# Side-chain swaps in a minibinder against fin bud initiation factor homolog

Target, fin bud initiation factor homolog: RQVEEEGRVLEGISRSISYDLDGEESYGKYLRRESHQISDAYANSDKSLAELEGKFRQGQEHEGKEESRLNDDFLGMLIHTRTLLKETLDISAGLRDKYELLSLTIRSHDARLTRLRKEYLKGASRDLG

Starting binder: MESIKKYIKIRKKIKERIDILLEQIKILMKFVDKGGNPELDEDAKKKLKSVEDSLKEIRKLIS

Computed backbone of the complex, before any changes:
């Protein structure tokens, strides 16, 4: 009963890990090694949006009333995008550490699941044979 | 088990936020297309496209 519940939960997690590990390149290894590259990509993206914000703020100072209103709409959307990007970066930064710990935990549980499957099949084979 | 569920939930949240970001980038690109300055519009399009490509790459990594 507890083995069945543990197996069900581990099956869902194992499928997620298998998705990460089934490629020719290990998804888990890729995430661990590339996690600060992901953070760098977010930071570089924010830098690009900050440069655009600066340009449009400067253009807003020199433009007529109608173009200033259009620039306000663009700047508002751009600032909201930068805020969301920063929030997502903060979440992603925490994920790197949790993924590494989780990967070790899941591999341990996947080994247990594999052992439980072997014992189940061994028992079933013994009954038939 | 709760930490595993929490990890999967956080991964999904990041993917959802990236999808929202990609939509916002597309909206910003459309806004630039409406603009009247071709030289500024081209630079803005290039920068927005670079951000779009980076976000798509991250989405692929965490999918």
């Amino acid at each position: 009963r507890q083995v069945e519940e543990e197996g069900r939960v581990l099956e869902g997690i194992s499928r997620s890990i298998s998705y990460d590990l089934d490629g020719e390149e290990s998804y888990g290894k890729y995430l661990r090694r590339e996690s600060h590259q992901i953070s760098d990509a977010y930071a570089n993206s924010d830098k690009s949006l900050a440069e655009l914000e600066g340009k449009f703020r400067q253009g807003q100072e020199h433009e007529g009333k109608e173009e200033s209103r259009l620039n306000d709409d663009f700047l508002g959307m751009l600032i909201h995008t930068r805020t969301l990007l920063k929030e997502t970066l903060d979440i992603s930064a925490g994920l790197r550490d949790k993924y590494e710990l989780l990967s070790l935990t899941i591999r341990s549980h996947d080994a247990r699941l594999t052992r439980l499957r072997k014992e189940y099949l061994k028992g079933a084979s013994r009954d038939l044979g | 088990m709760e930490s595993i569920k929490k990890y999967i939930k956080i991964r999904k949240k990041i993917k959802e936020r990236i999808d929202i970001l990609l939509e916002q980038i597309k909206i910003l690109m459309k806004f630039v297309d409406k603009g009247g300055n071709p030289e500024l519009d081209e630079d803005a399009k290039k920068k927005l496209k670079s951000v779009e490509d980076s976000l798509k790459e991250i989405r692929k990594l965490i999918s």

All structures and effects described here are predictions, and none rests on a binding measurement.

## Y7M and A44F

Binder Tyr7, in the first helix, lies against target Leu95, Lys98, Tyr99 and Leu102; binder Ala44, in the second, meets target Leu52. The mutant ranks far worse and cannot be placed reliably. Losing the tyrosine ring or crowding the alanine site could each be responsible.

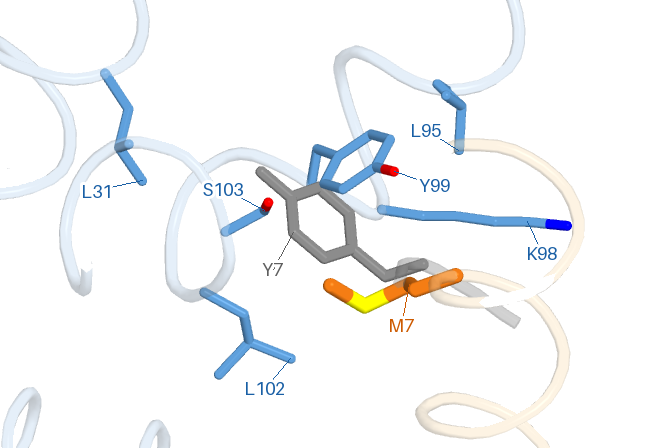
Y7M beside target Leu95, Lys98, Tyr99 and Leu102, with the old side chain gray, the new one orange and target residues blue. Here and below, any dashes link polar atoms that lie close in one sampled model; the discussion ignores those that don't recur across predictions.

## M1F and R11I

Binder Met1 has no steady partner, and binder Arg11 grazes target Leu95. Predicted binding is essentially unchanged, and neither swap is kept. Phe1 stays unengaged, while Ile11 reaches Leu95 as binder Ile14 loses it, perhaps an even trade.

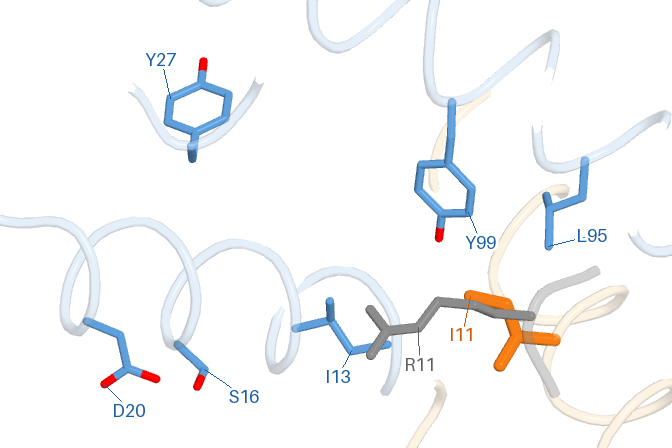
R11I near target Leu95 and Tyr99.

## R11H and L21R

Binder Arg11 skims target Leu95, while binder Leu21 rests on target Leu84 and Leu85. Computed binding goes down sharply, and the pose is uncertain. A charge forced against leucines is a plausible cause, though His11 may contribute.

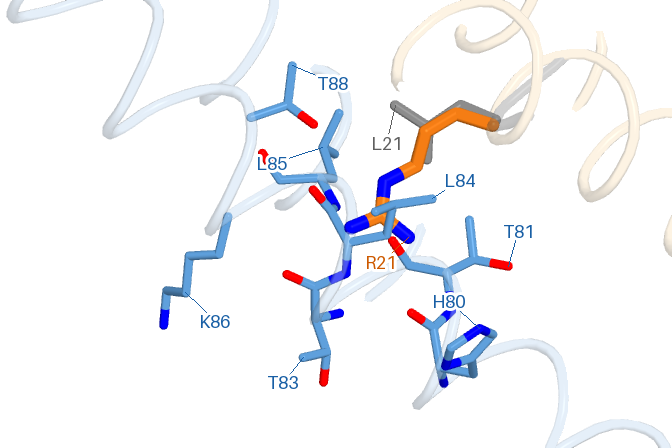
L21R overlaid near target Leu84 and Leu85.

## D43M and L48D

In the binder's second helix, Asp43 forms a salt bridge with target Lys55, and Leu48 touches target Leu52. This mutant ranks worse, with no dependable pose. Removing a charge pair and putting a carboxylate against leucine could both be costly.

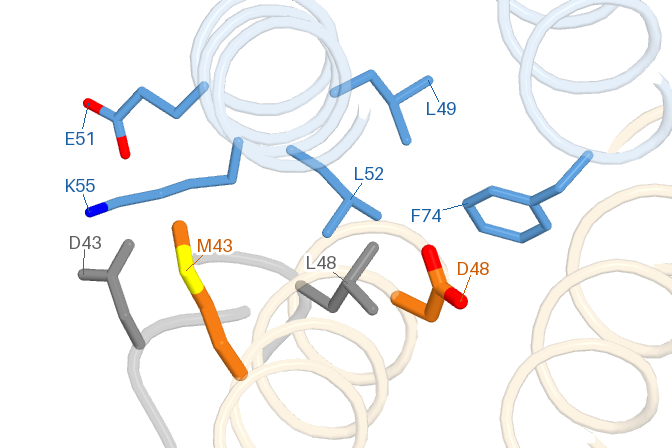
D43M and L48D near target Leu52 and Lys55.

## R17N and L61K

Binder Arg17 pairs with target Glu87 and leans on Ile91; binder Leu61 just reaches target Ile38. Predicted binding is greatly improved, making this the best design so far.

Asn17 lies against target Leu84 and hydrogen-bonds to Thr88. Lys61 forms a salt bridge with target Glu34, hydrogen-bonds to Gln37 and lies along Ile38. These matches seem to outweigh the lost arginine bridge and lapsed contacts from binder Lys13 and Phe31, although neither swap can be credited alone.

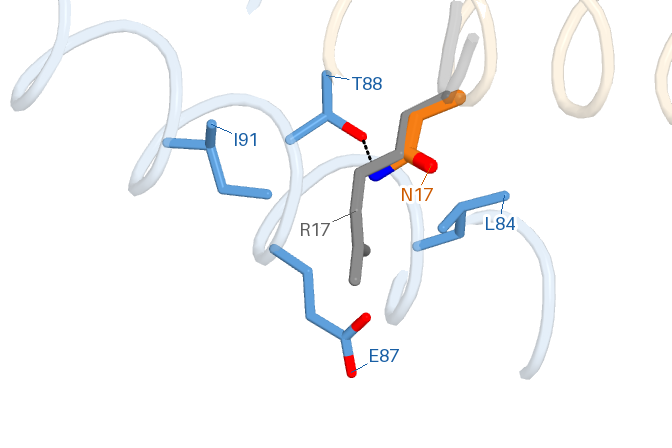
R17N among target Leu84, Glu87, Thr88 and Ile91.

## R11G and Q24K

Binder Arg11 now rests on target Leu95, and binder Gln24 hydrogen-bonds to target Thr81. The pair ranks far worse and leaves the pose in doubt. Glycine may loosen the helix, and lysine may bring an unpaired charge into the interface.

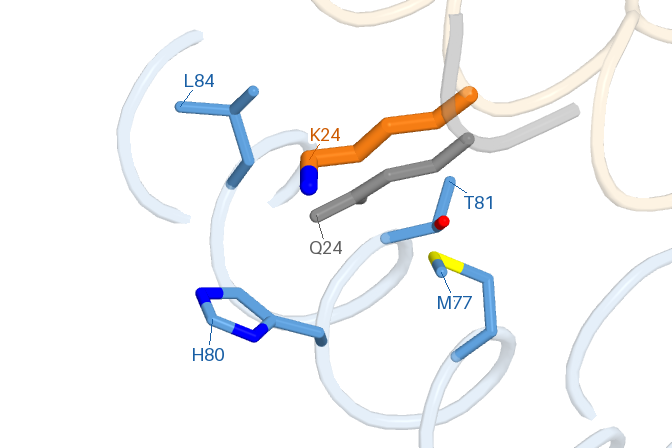
Q24K near target Met77, His80 and Thr81.

## A44E and K61S

Binder Ala44 contacts target Leu52, and binder Lys61 engages target Glu34, Gln37 and Ile38. Predicted binding is much reduced, and no reliable complex emerges. Serine is probably too short to replace lysine, while glutamate would face a hydrophobic partner.

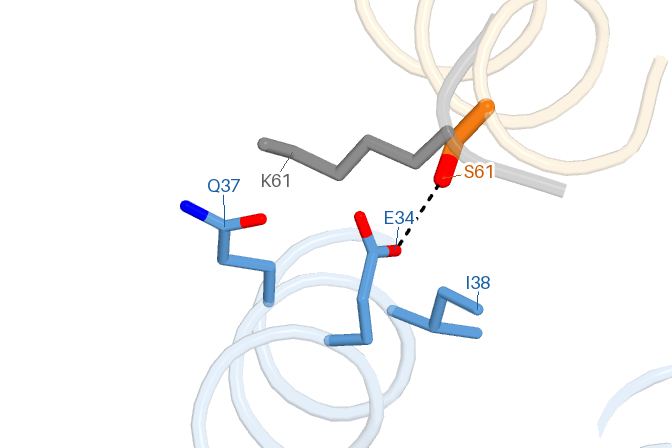
K61S beside target Glu34, Gln37 and Ile38.

## Y7I and L55K

Binder Tyr7 covers target Leu95, Tyr99 and Leu102, while binder Leu55 brushes target Leu85. Computed binding goes down steeply, with the placement unresolved. The smaller residue at 7 could matter, as could a charge at 55, where leucine may support the binder's own fold.

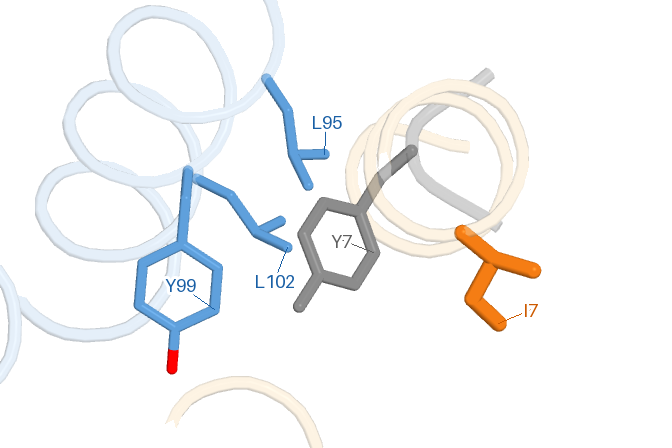
Y7I overlaid near target Leu95, Tyr99 and Leu102.

## R11W and L28I

Binder Arg11 touches target Leu95; binder Leu28 nestles among target Phe74, Met77 and Leu78. The mutant ranks far worse and lacks a trustworthy pose. Isoleucine branches closer to the backbone and may fit poorly, or tryptophan may be too bulky.

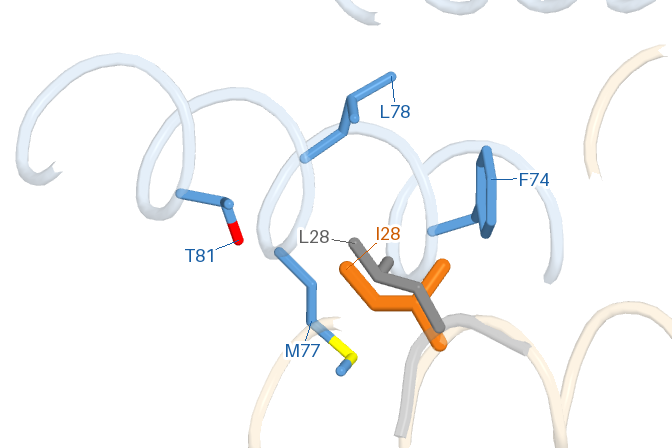
L28I overlaid near target Phe74, Met77 and Leu78.

## I14W and I27V

Binder Ile14 sits against target Ile91, Ser92 and Leu95, and binder Ile27 has slight contact with target Met77. Predicted binding is strongly reduced.

Trp14 keeps those partners and hydrogen-bonds to target Tyr42, while Val27 meets Met77. Other contacts shift, with binder Ile4 losing target Leu102. The contacts do not explain so large a drop, though the bulky ring may strain the fit.

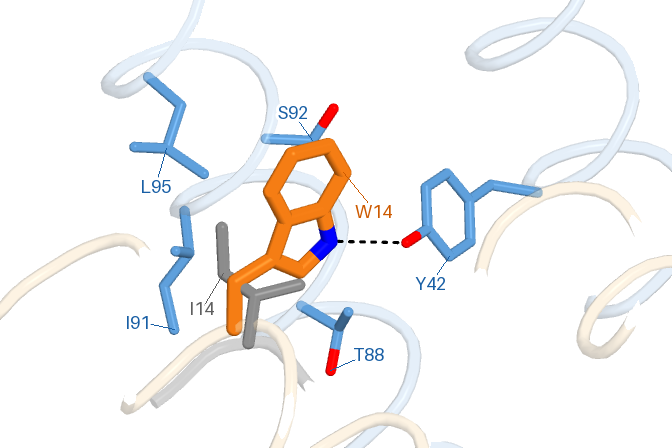
I14W among target Tyr42, Ile91, Ser92 and Leu95.

## I14T and L28F

Binder Ile14 contacts target Ile91, Ser92 and Leu95; binder Leu28 contacts target Phe74, Met77 and Leu78. Together the swaps rank far worse, giving an uncertain pose. Threonine offers less hydrophobic surface, and phenylalanine may overfill its site.

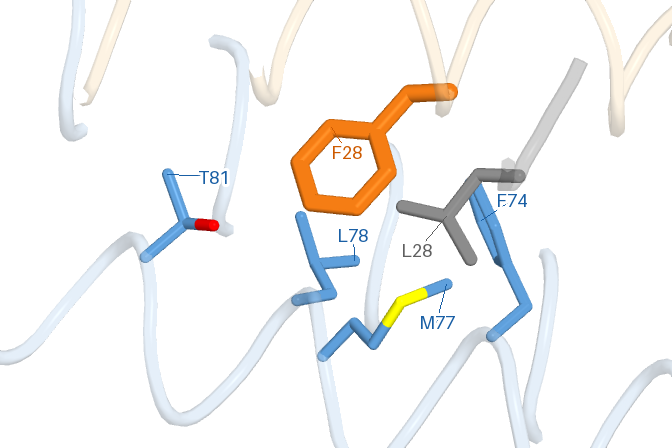
L28F near target Phe74, Met77 and Leu78.

## I18Y and L21M

Binder Ile18 lightly touches target Tyr42 and Thr88, and binder Leu21 lies on target Thr81, Leu84 and Leu85. Computed binding goes down.

Tyr18 hydrogen-bonds to Tyr42, and both new residues press on Thr88. Binder Asn17 loses its packing against Leu84 and Thr88 and gains a hydrogen bond to target Glu87, suggesting that its larger neighbors displace it.

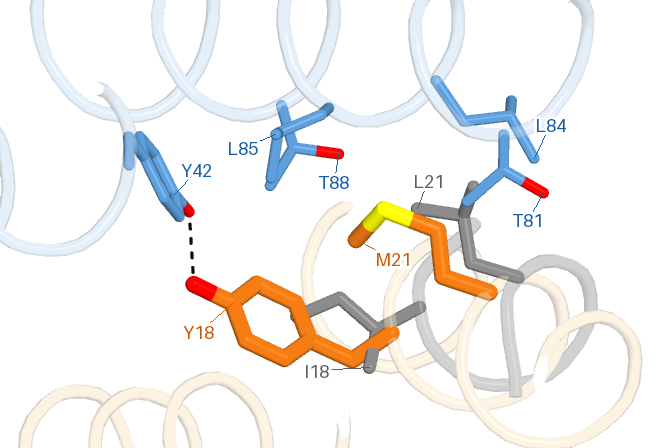
I18Y and L21M near target Tyr42, Leu84, Leu85 and Thr88.

## Q24I and I27Y

Binder Gln24 hydrogen-bonds to target Thr81, and binder Ile27 grazes target Met77. This mutant ranks far worse and cannot be positioned with confidence. Isoleucine's shape, the missing hydrogen bond or tyrosine's bulk might be responsible.

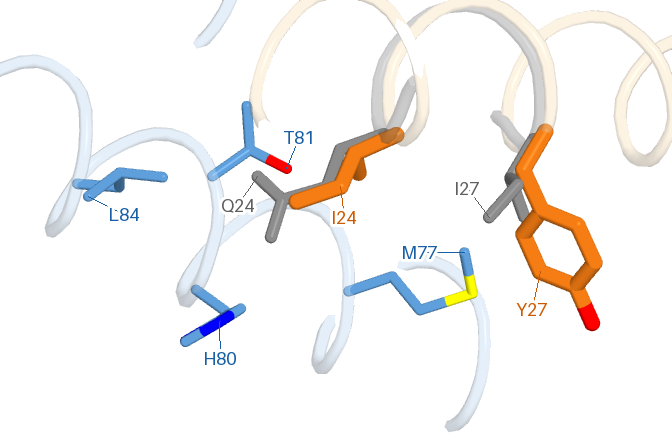
Q24I and I27Y overlaid near target Met77, His80 and Thr81.

## G36S and S54Q

Gly36, in the binder's connecting loop, has no steady partner, and binder Ser54 only skims target Ala41 and Ser45. Predicted binding is improved, and the mutant becomes the best design so far.

Ser36 hydrogen-bonds to target Glu67. Gln54 rests on Ala41 and hydrogen-bonds to Ser45, including its backbone. Both swaps appear to bridge gaps to polar partners, and either may supply the gain.

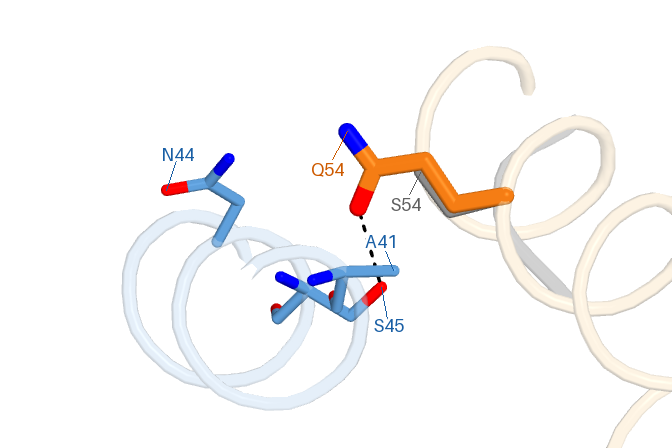
S54Q beside target Ala41, Asn44 and Ser45.

## I4G and K13M

Binder Ile4 now touches target Val9, Leu10 and Leu102, while binder Lys13 brushes target Ile91. Computed binding goes down sharply, and the pose is unreliable. Glycine likely empties a hydrophobic site and weakens the helix, though Met13 is not tested separately.

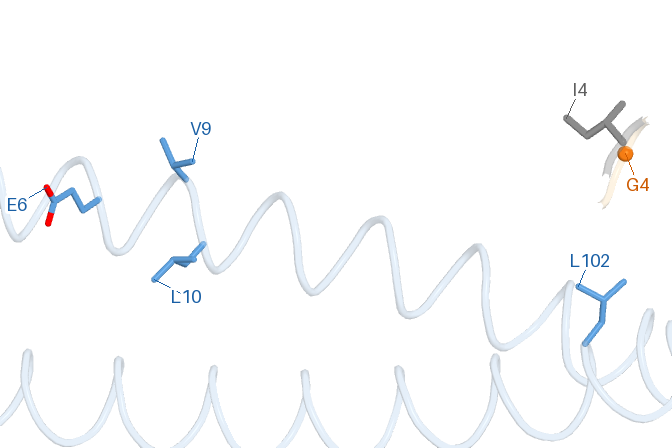
I4G near target Val9, Leu10 and Leu102.

## M1H and I14V

Binder Met1 just reaches target Leu116, and binder Ile14 spans target Ile91, Ser92 and Leu95. The mutant ranks far worse.

His1 finds no steady partner, Val14 keeps only Ile91, and binder Ile4 loses target Val9. Valine seems too short here; with the tryptophan and threonine mutants, this suggests a site closely matched to isoleucine.

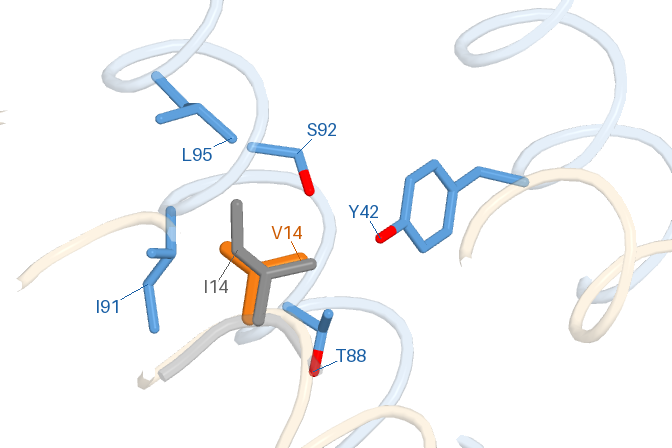
I14V near target Ile91, Ser92 and Leu95.

## K6E and F31I

Binder Lys6 sits at the edge of contact with target Lys98, and binder Phe31 lies on target Asp73 and Phe74. Computed binding goes up, and both swaps enter the best design so far.

Glu6 settles against Lys98, plausibly relieving like-charge repulsion, though no salt bridge appears. Ile31 keeps the ring's partners, and its smaller size may allow a new contact between binder Lys34 and target Leu70. The two effects are not separated.

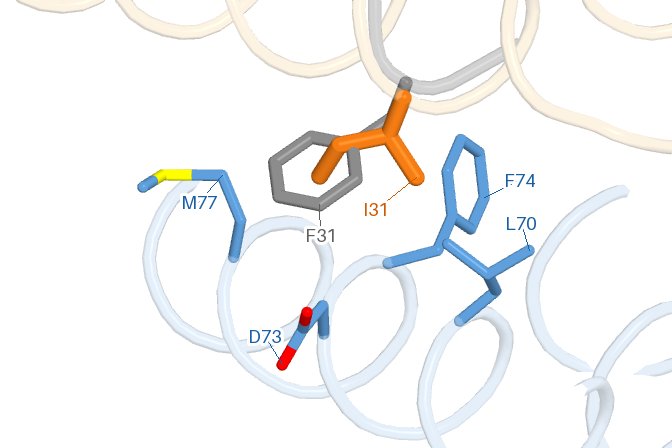
F31I near target Leu70, Asp73 and Phe74.

## K5E and L55N

Binder Lys5 contacts target Glu6, while binder Leu55 skims target Leu85. Predicted binding is greatly reduced.

The binder adopts a different pose, with Glu5 unengaged and Asn55 hydrogen-bonding to target Thr88 and touching Ile91. Repulsion from target Glu6 may contribute, and the earlier L55K mutant also hints that position 55 needs to be hydrophobic.

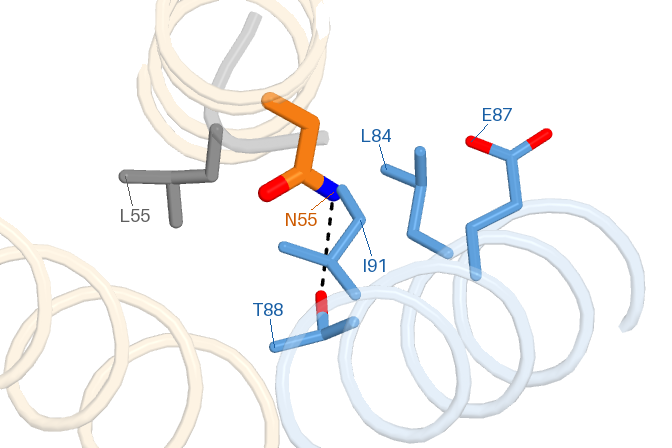
L55N near target Thr88 and Ile91, with the old binder superimposed on the new pose.

## Y7I and Q24L

Binder Tyr7 touches target Val9, Leu95, Tyr99 and Leu102; binder Gln24 lies on target Met77 and hydrogen-bonds to Thr81. The mutant ranks about the same and is not kept.

Ile7 trades Val9 for target Lys98. Leu24 gives up the hydrogen bond but contacts target Met77, His80 and Thr81. Neither the ring nor that bond appears essential, which points toward L55K in the earlier Y7I mutant, although the background differs.

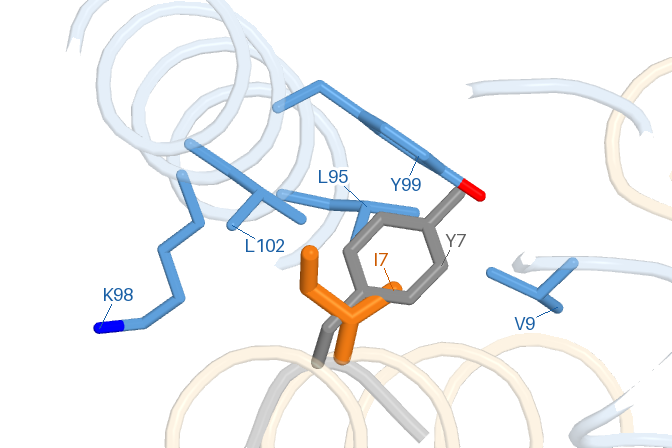
Y7I among target Leu95, Lys98, Tyr99 and Leu102.

## The resulting design

The best design overall carries K6E, R17N, F31I, G36S, S54Q and L61K. It ranks far better than the start, and its interface is predicted with confidence.

Final binder: MESIKEYIKIRKKIKENIDILLEQIKILMKIVDKGSNPELDEDAKKKLKSVEDQLKEIRKKIS

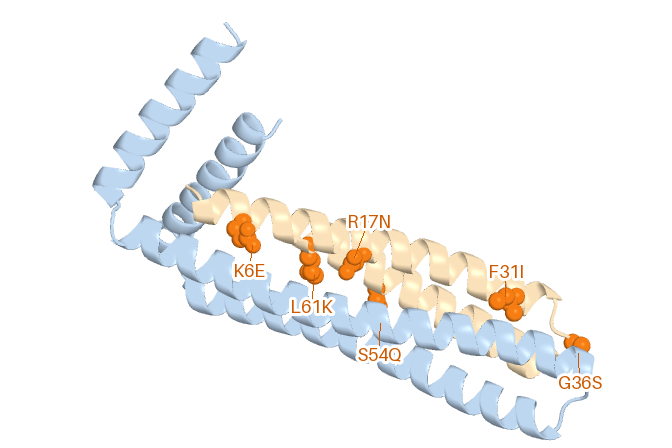
The final complex, with the target pale blue, the binder pale orange and side chains that differ from the start as orange spheres.

## What the predictions favor

Because the swaps come in pairs, preferences at single positions are inferences. The predictions favor well-fitted hydrophobic side chains along the binder's first helix: Ile4 against target Val9, Leu10 and Leu102; tyrosine or isoleucine at 7 and Ile14 around target Leu95; Leu21 against target Leu84 and Leu85; and Leu28 and Ile31 against target Phe74. On the second helix, they favor small Ala44 and nonpolar Leu48 facing target Leu52, and retaining Leu55.

Polar residues do best with a matching partner: binder Asn17 with target Thr88, Ser36 with target Glu67, Asp43 with target Lys55, Gln54 with target Ser45, and Lys61 with target Glu34 and Gln37. Glutamate at binder position 6 appears to suit target Lys98, and position 24 accepts glutamine or leucine.

The predictions disfavor charges on hydrophobic patches, glycine in the first helix, and changes of size or branching at binder positions 14, 21 and 28. Added contacts alone do not ensure better predicted binding, particularly when a larger side chain disturbs its neighbors.